# Design review: a minibinder against a Cycloclasticus thioesterase family protein

Target, a thioesterase family domain-containing protein from Cycloclasticus: MTRLSITYPEHTLFSCTLPVRIGDINYGQHLAHDKLISMLHEARAQFFIHVGMQESNIAGLGIIMADLSICYQAEAFHPDQLNIDIAIEDPSRCGFNMLYQVSKNNGETIIATAKTGLLFMDYHKKKISAMPKEFKQLIDPDL

Starting minibinder, 71 residues: GFRLIDASASYEIDEDGYYVQTYTYTFRDGNQTATFFRNVYGHIDDPEYPVVHLLEDDEGPEFETEYVPKN

Here is the predicted structure of the unmutated complex.
């Protein structure tokens, strides 16, 4: 089932570690799925900071999310420390896919794999816009 | 195989008439859960409006957006 299967690629661009906080736990004593999605957004924000950019301003353009796919493979609990690996695939004229692998125990337990389809937006013109050259060179410096 | 277990949609519009429609689908296969959502952006003054179709085949679900003229 290729559309429901998310394959994390071999080349990670960025990694961070985020704690599962007590406020992220539902009454079933595990990390809530909506809280995991929020942690993916935090990891994406840290990636942009790491490369000297902001999600809201990359050469005057912002990033919007066109879609999200996430496969939940195992539960996480407080106070787990989650490693989130980020990769980028499928650059196009106006966007790209960001891939996430969430794990714990030094990568031994996969919690989830996710993909976000991201597009560049000119908030002044209210239009989807072409990927800026600065970002394209960042993810593929041979261009 | 994965089976659809939940579907929902939401709609938000700002004061300038720009909107986002969000379609959310959850699938399950045994112990695995997969969630998809799709955002569709537009403006209330656009001559067409988006209709999101969930298509299924042997490869699983696929989203297609059809733009339908307004009356």
């Amino acid at each position: 089932m290729t559309r429901l299967s998310i394959t994390y690629p071999e080349h990670t661009l960025f990694s961070c570690t985020l704690p599962v906080r007590i406020g992220d736990i539902n009454y079933g004593q595990h990390l809530a799925h909506d809280k995991l999605i929020s942690m993916l957004h935090e990891a994406r924000a840290q990636f942009f900071i790491h490369v000297g950019m902001q999600e809201s301003n990359i050469a005057g353009l912002g990033i919007i999310m066109a879609d999200l796919s996430i496969c939940y493979q195992a539960e996480a609990f407080h106070p787990d420390q989650l490693n989130i690996d980020i990769a980028i695939e499928d650059p196009s004229r106006c966007g790209f896919n960001m891939l996430y692998q969430v794990s714990k125990n030094n990568g031994e337990t996969i919690i989830a794999t996710a993909k976000t389809g991201l597009l560049f937006m000119d908030y002044h013109k209210k239009k989807i816009s072409a990927m800026p050259k600065e970002f394209k060179q960042l993810i593929d410096p041979d261009l | 195989g994965f089976r659809l277990i939940d579907a929902s949609a939401s709609y938000e519009i700002d004061e300038d008439g720009y909107y986002v429609q969000t379609y959310t689908y959850t699938f399950r296969d045994g112990n695995q859960t997969a969630t998809f959502f799709r955002n569709v952006y537009g403006h209330i003054d656009d001559p067409e409006y988006p209709v999101v179709h969930l298509l299924e085949d042997d490869e699983g679900p696929e989203f297609e957006t059809e733009y339908v003229p307004k009356n």

The site had two main parts. Binder strand 3 paired with the target strand running from I64 to Y72, making backbone hydrogen bonds to A66, L68, I70 and Y72, while binder R38 formed a salt bridge with target D67. Alongside lay the target's N-terminal loop, where L4 rested against binder F2, F27, F36 and P61, and R3 formed salt bridges with binder D57 and E62.

All structures and changes in binding were computed, and none was checked by experiment.

## Candidate 1: F36->H and Y41->V

This pair of replacements was predicted to destabilize the complex with the target. In the starting design, both residues lay on strand 3: F36 packed against target L4 and S69, while Y41 touched target I64 and hydrogen-bonded to the backbone of M65.

The candidate could not be placed reliably, so its new contacts were unknown. Histidine is more polar than phenylalanine, and valine lacks tyrosine's reach and hydroxyl, so either could have contributed. The starting design remained the current lead.

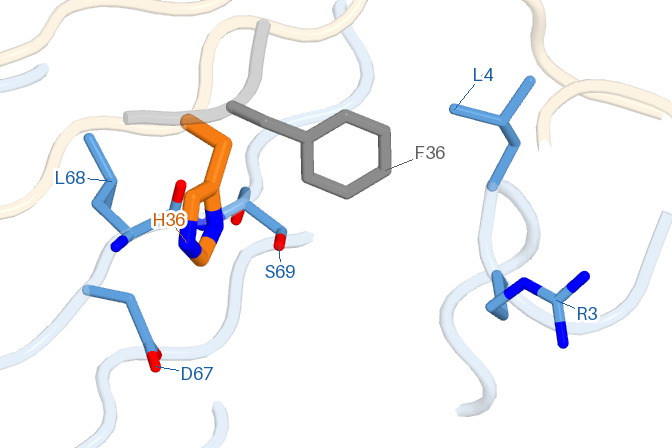
F36->H overlaid on the earlier pose, with the old side chain in gray, the new one in orange, and target R3, L4, D67, L68 and S69 in blue. The close-ups each come from a single predicted structure, whose polar contacts are dashed; a bond that most other predictions lack is treated as absent in the text.

## Candidate 2: F27->Y and F36->W

Predicted binding strength for this variant was lower than for the current lead. Binder F27, on strand 2, and F36 had both contacted target L4. Adding a hydroxyl and a larger ring around the same leucine may have crowded it, but there was no dependable model of the complex to confirm this or to separate the replacements. Neither was kept.

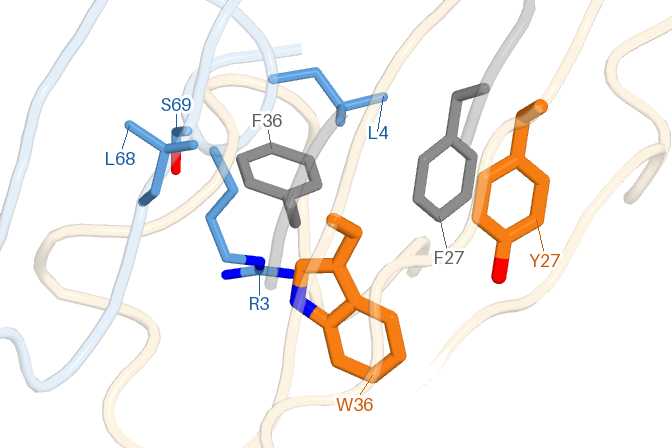
F27->Y and F36->W overlaid on the earlier pose, beside target R3, L4, L68 and S69.

## Candidate 3: Q32->R

Q32->R was expected to leave the binder less able to bind the target. The glutamine, at the start of strand 3, had lain against target C71. Arginine brought extra length and a positive charge that may have suited this spot poorly, although the modelled placement was too uncertain to show a cause. Q32 stayed.

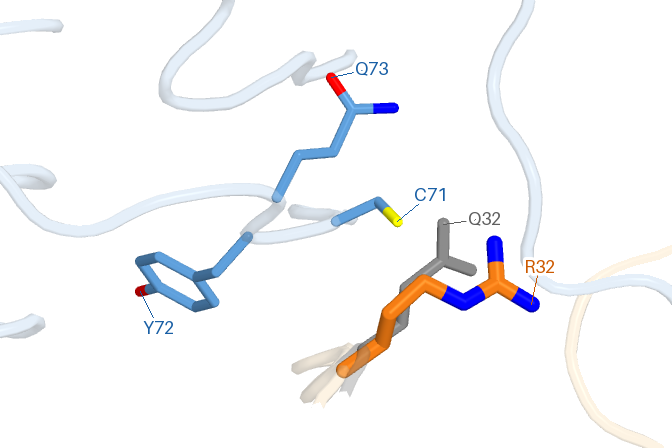
Q32->R near target C71, Y72 and Q73.

## Candidate 4: F36->L and F37->I

Relative to the current lead, this pair was predicted to bind worse. Binder F36 had contacted target L4 and S69, while F37, on the opposite face of strand 3, packed against target M65 and L68 and paired with the L68 backbone.

Both replacements preserved hydrophobic character while removing an aromatic ring. No trustworthy pose emerged, so the contacts offered no explanation, and the result applied only to the two together in this background. The current lead was unchanged.

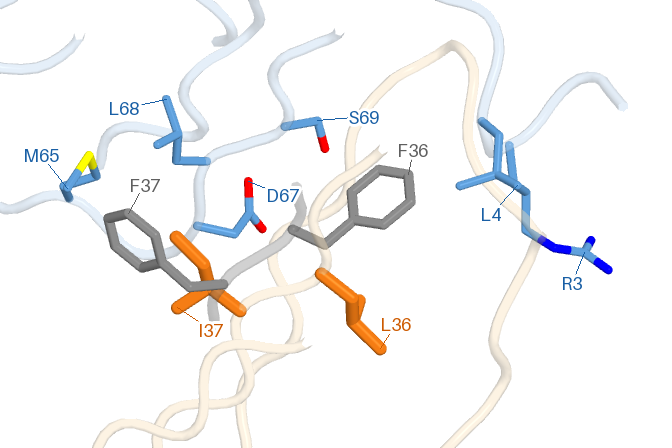
F36->L and F37->I overlaid on the earlier pose, with target R3, L4, M65, D67, L68 and S69.

## Candidate 5: T35->I and E62->Y

With these replacements applied, modelled binding was greatly enhanced. On strand 3, I35 kept threonine's backbone hydrogen bond to target I70 and added packing against target Y72. On strand 5, Y62 gave up glutamate's salt bridge to target R3 and instead lay against M1 and R3. Elsewhere, binder A34 gained contact with target L4 and C71, and binder R38 gained a hydrogen bond to target T2.

Isoleucine suits a strand and offers nonpolar surface, while a tyrosine ring can cover the long side chains of methionine and arginine. Better packing at both parts of the site was a plausible cause, though neither replacement could be credited alone. Both were carried forward.

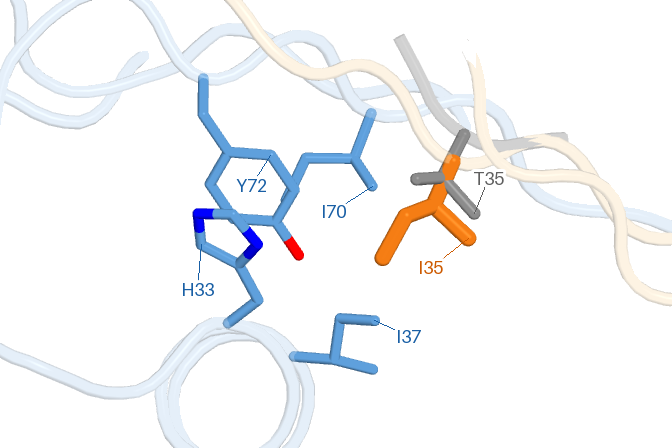
T35->I with target H33, I37, I70 and Y72.

## Candidate 6: R38->S and Y62->E

In the predictions, this mutant looked like a large step backward. Serine could not offer the charge or reach with which binder R38 had engaged target D67 and T2. Returning position 62 to glutamate also removed the ring that had covered target M1 and R3.

The binder no longer settled into a credible pose. Weakening two attachments to the N-terminal loop at once may have been responsible, but their shares were unresolved. R38 and Y62 were retained.

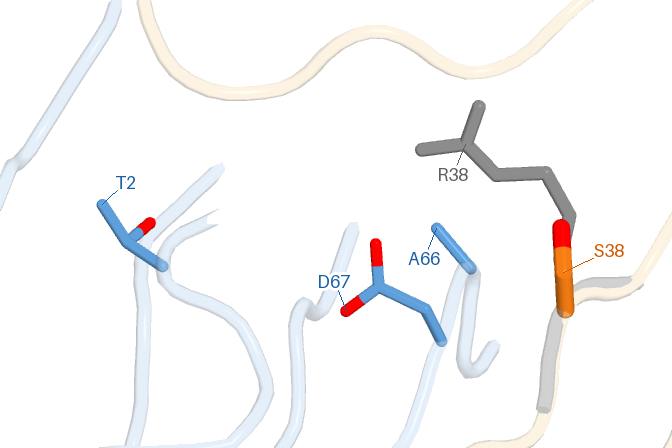
R38->S with target T2, A66 and D67.

## Candidate 7: F63->V

F63->V was computed to stabilize the complex. This strand 5 position made a backbone hydrogen bond with target T2 both before and after, so the contacts did not explain the gain. One possibility was that valine, compact and branched at its beta carbon, favored the extended backbone needed for that pairing. V63 joined the current lead.

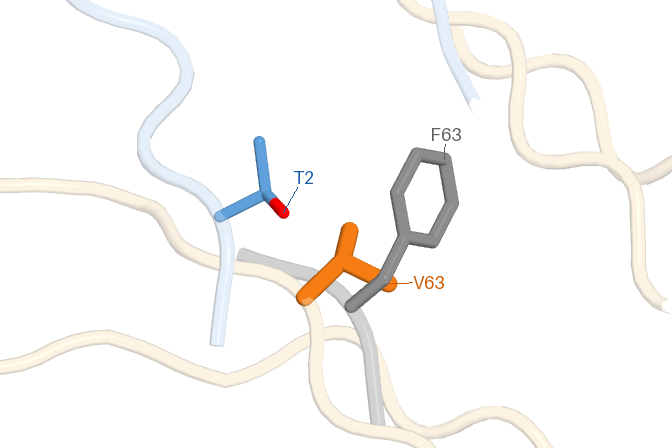
F63->V beside target T2.

## Candidate 8: F2->I

Computed binding strength for F2->I fell below that of the current lead. From a loop at the binder's N-terminus, F2 had reached target L4, whereas isoleucine made no consistent contact. A salt bridge between binder D16 and target K126 also disappeared. Hydrophobicity alone seemed insufficient here, perhaps because the ring's reach was needed. F2 was kept.

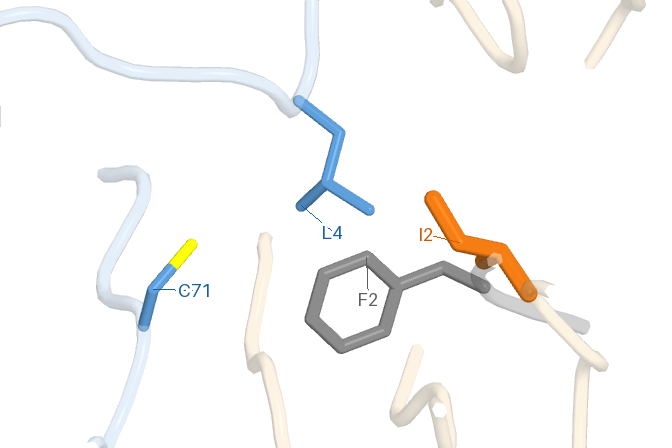
F2->I with target L4 and C71.

## Candidate 9: E59->R

E59->R was predicted to leave the binder about as able to bind as before. In the current lead, this loop glutamate packed against target R3 and formed a salt bridge with it. Arginine preserved the packing but put two positive charges close together.

Tolerance of a charge reversal suggested that this salt bridge contributed little, as can happen when water screens an exposed pair. The replacement was not adopted.

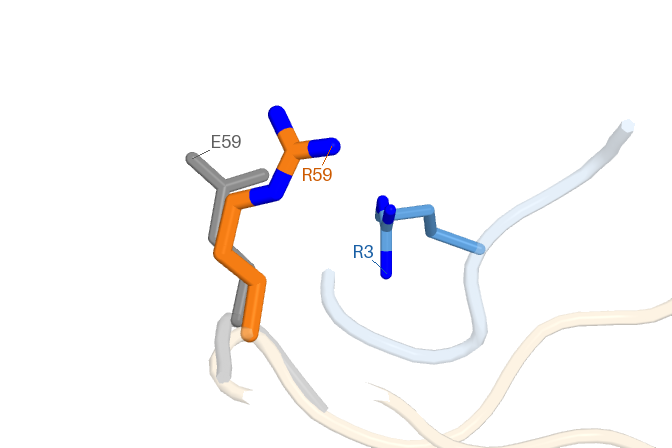
E59->R beside target R3.

## Candidate 10: F37->I

Relative to the current lead, F37->I was modelled to bind better. Isoleucine preserved both the backbone hydrogen bond and the packing with target L68, while losing the ring's contact with the target's own I37.

No new contact accounted for the gain. A beta-branched side chain may have supported strand 3 or fitted more easily against L68. The replacement was carried forward, despite having been part of the unsuccessful pair in candidate 4.

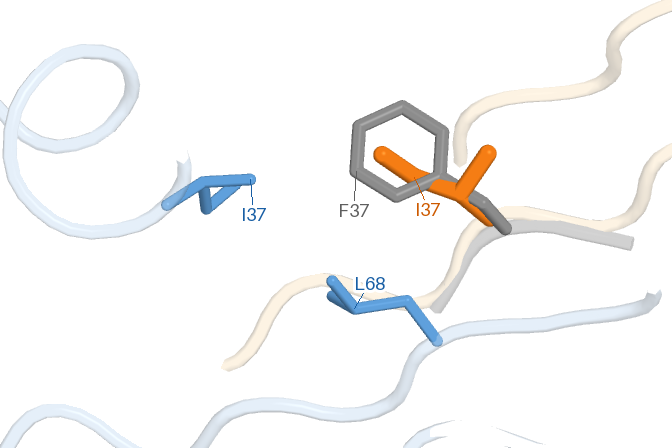
Binder F37->I with target I37 and L68.

## Candidate 11: F36->L

With F36->L applied, predicted binding was enhanced. Phenylalanine had touched target T2, L4, D67 and S69, whereas leucine retained only T2 and L4. A hydrogen bond from the backbone of binder G60 to target R3 was also lost.

The gain was not evident from these contacts, though a smaller nonpolar side chain may have fitted the N-terminal loop more comfortably. L36 entered the current lead, which now held both replacements from candidate 4. Their effect apparently depended on the intervening changes at binder positions 35, 62 and 63.

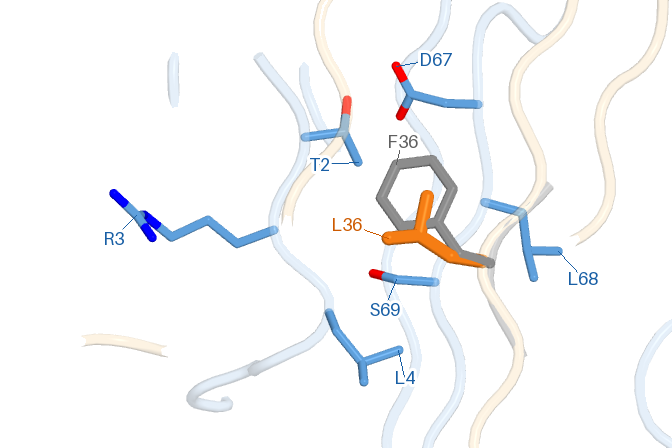
F36->L among target T2, R3, L4, D67, L68 and S69.

## Candidate 12: D57->G

The D57->G mutant looked like a setback for predicted binding. The loop aspartate had formed a salt bridge with target R3. Glycine had no lasting contact, and binder E59 also stopped packing against R3. Loss of the charge, a more flexible loop, or both could have loosened the hold on that arginine. D57 stayed.

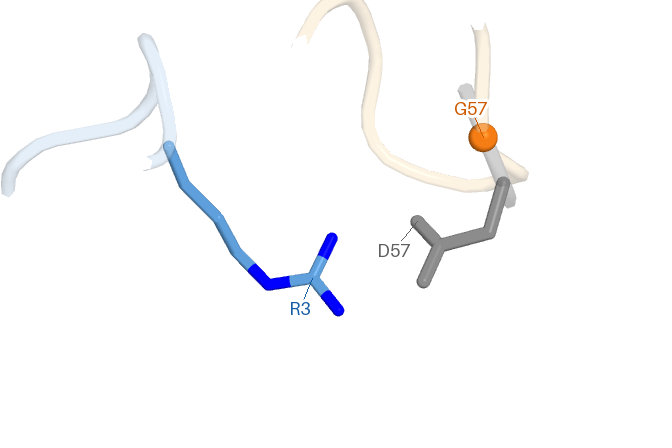
D57->G beside target R3.

## Candidate 13: I35->W

I35->W was predicted to make the complex less stable. Tryptophan kept the backbone bond to target I70 and the contact with Y72, and added packing against target H33 and I70. However, binder T33 lost its packing against target Y72. The bulky ring may have disturbed its neighbor on strand 3 at a cost that outweighed the added surface. I35 was retained.

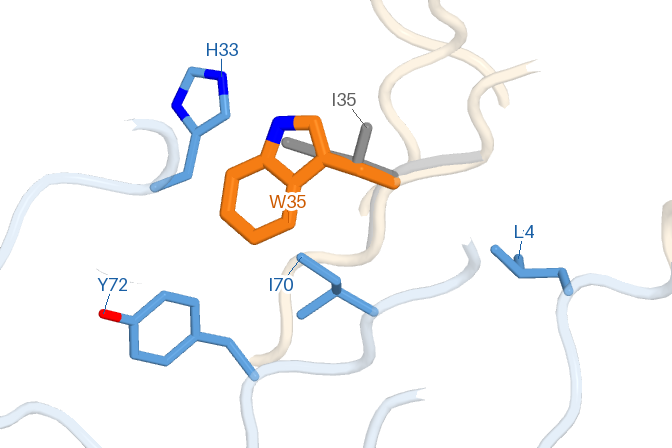
I35->W with target L4, H33, I70 and Y72.

## Candidate 14: A34->E

Modelled binding strength for A34->E was far lower than for the current lead. Alanine and glutamate both contacted target L4 and C71 from strand 3, so the partners themselves had not changed. The likely problem was chemical: a larger, charged side chain now occupied a largely nonpolar spot where the two parts of the site met, with no salt bridge to compensate. A34 was kept.

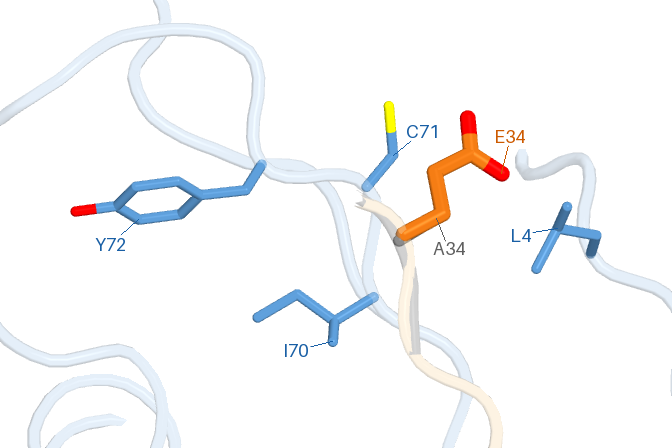
A34->E with target L4, I70, C71 and Y72.

## Candidate 15: V63->S

V63->S was expected to leave the binder much less able to bind. In the current lead, valine both packed against target T2 and paired with its backbone. Serine held neither contact, and the binder shifted on the target. Binder A34 lost target C71, L36 lost target L4, and R38 lost its hydrogen bond to target T2.

Phenylalanine and valine had both supported the backbone pairing, which suggested that a hydrophobic, strand-favoring residue helped position this segment. The replacement was rejected.

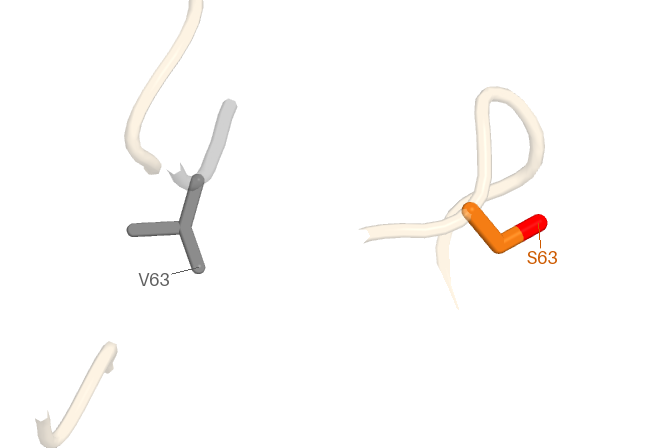
V63->S with the old binder overlaid on the new pose and no target residue near enough to be drawn.

## Candidate 16: E59->Q

Relative to the current lead, E59->Q was predicted to bind about the same. Glutamine gave up the salt bridge with target R3 but still lay against it. Together with the arginine result, this suggested that charge mattered little at this loop position. E59 remained.

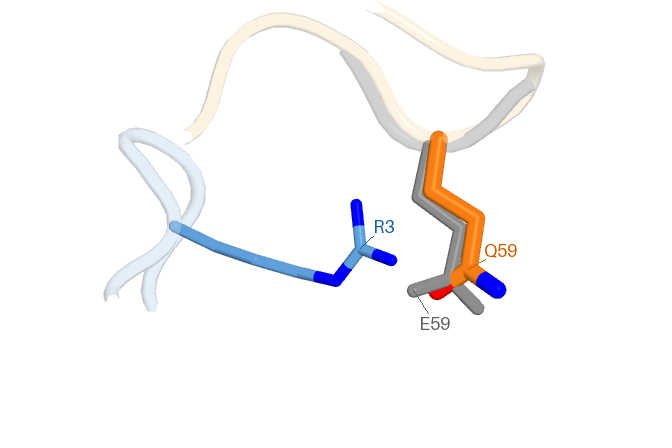
E59->Q beside target R3.

## The design carrying T35->I, F36->L, F37->I, E62->Y and F63->V

Candidate 11 was the best design overall. It had a confidently modelled interface and was predicted to bind far better than the starting design.

Final sequence: GFRLIDASASYEIDEDGYYVQTYTYTFRDGNQTAILIRNVYGHIDDPEYPVVHLLEDDEGPYVETEYVPKN

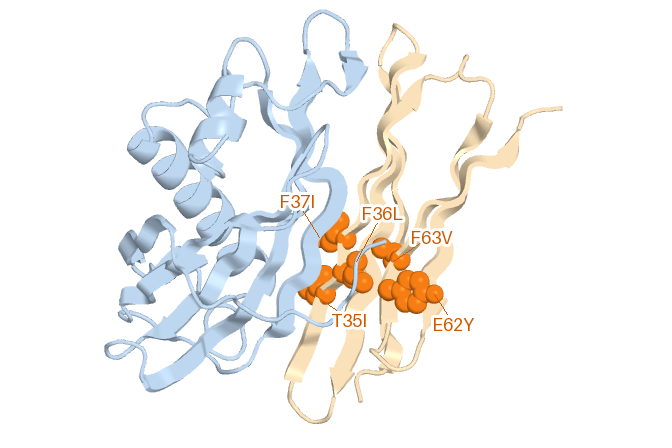
The final complex, with the target in pale blue, the binder in pale orange, and side chains that differ from the start as orange spheres.

## What this target wants from a binder

The predictions favored a binder that paired strand 3 with target A66 to Y72 and held the target's N-terminal loop with strand 5. Along strand 3, they preferred nonpolar side chains of modest size: a small A34 against target L4 and C71, I35 against Y72, L36 against T2 and L4, and I37 against L68. The preferences at 36 and 37 appeared only after other parts of the interface had changed.

Around the target's loop, the models favored valine at binder position 63, phenylalanine at 2 and aspartate at 57, while position 59 accepted a negative, neutral or positive side chain. Binder Y62, R38, F27 and Y41 also made contacts in the best design, though none was tested alone.

The clearest single changes to avoid were a negative charge at binder position 34 and a small polar residue at 63, and losing R38 and Y62 together was also heavily penalized. Tryptophan at 35 and arginine at 32 were disfavored as well. Overall, predicted binding seemed to depend more on side chains that fitted around the backbone pairing than on side chains that touched more of the target.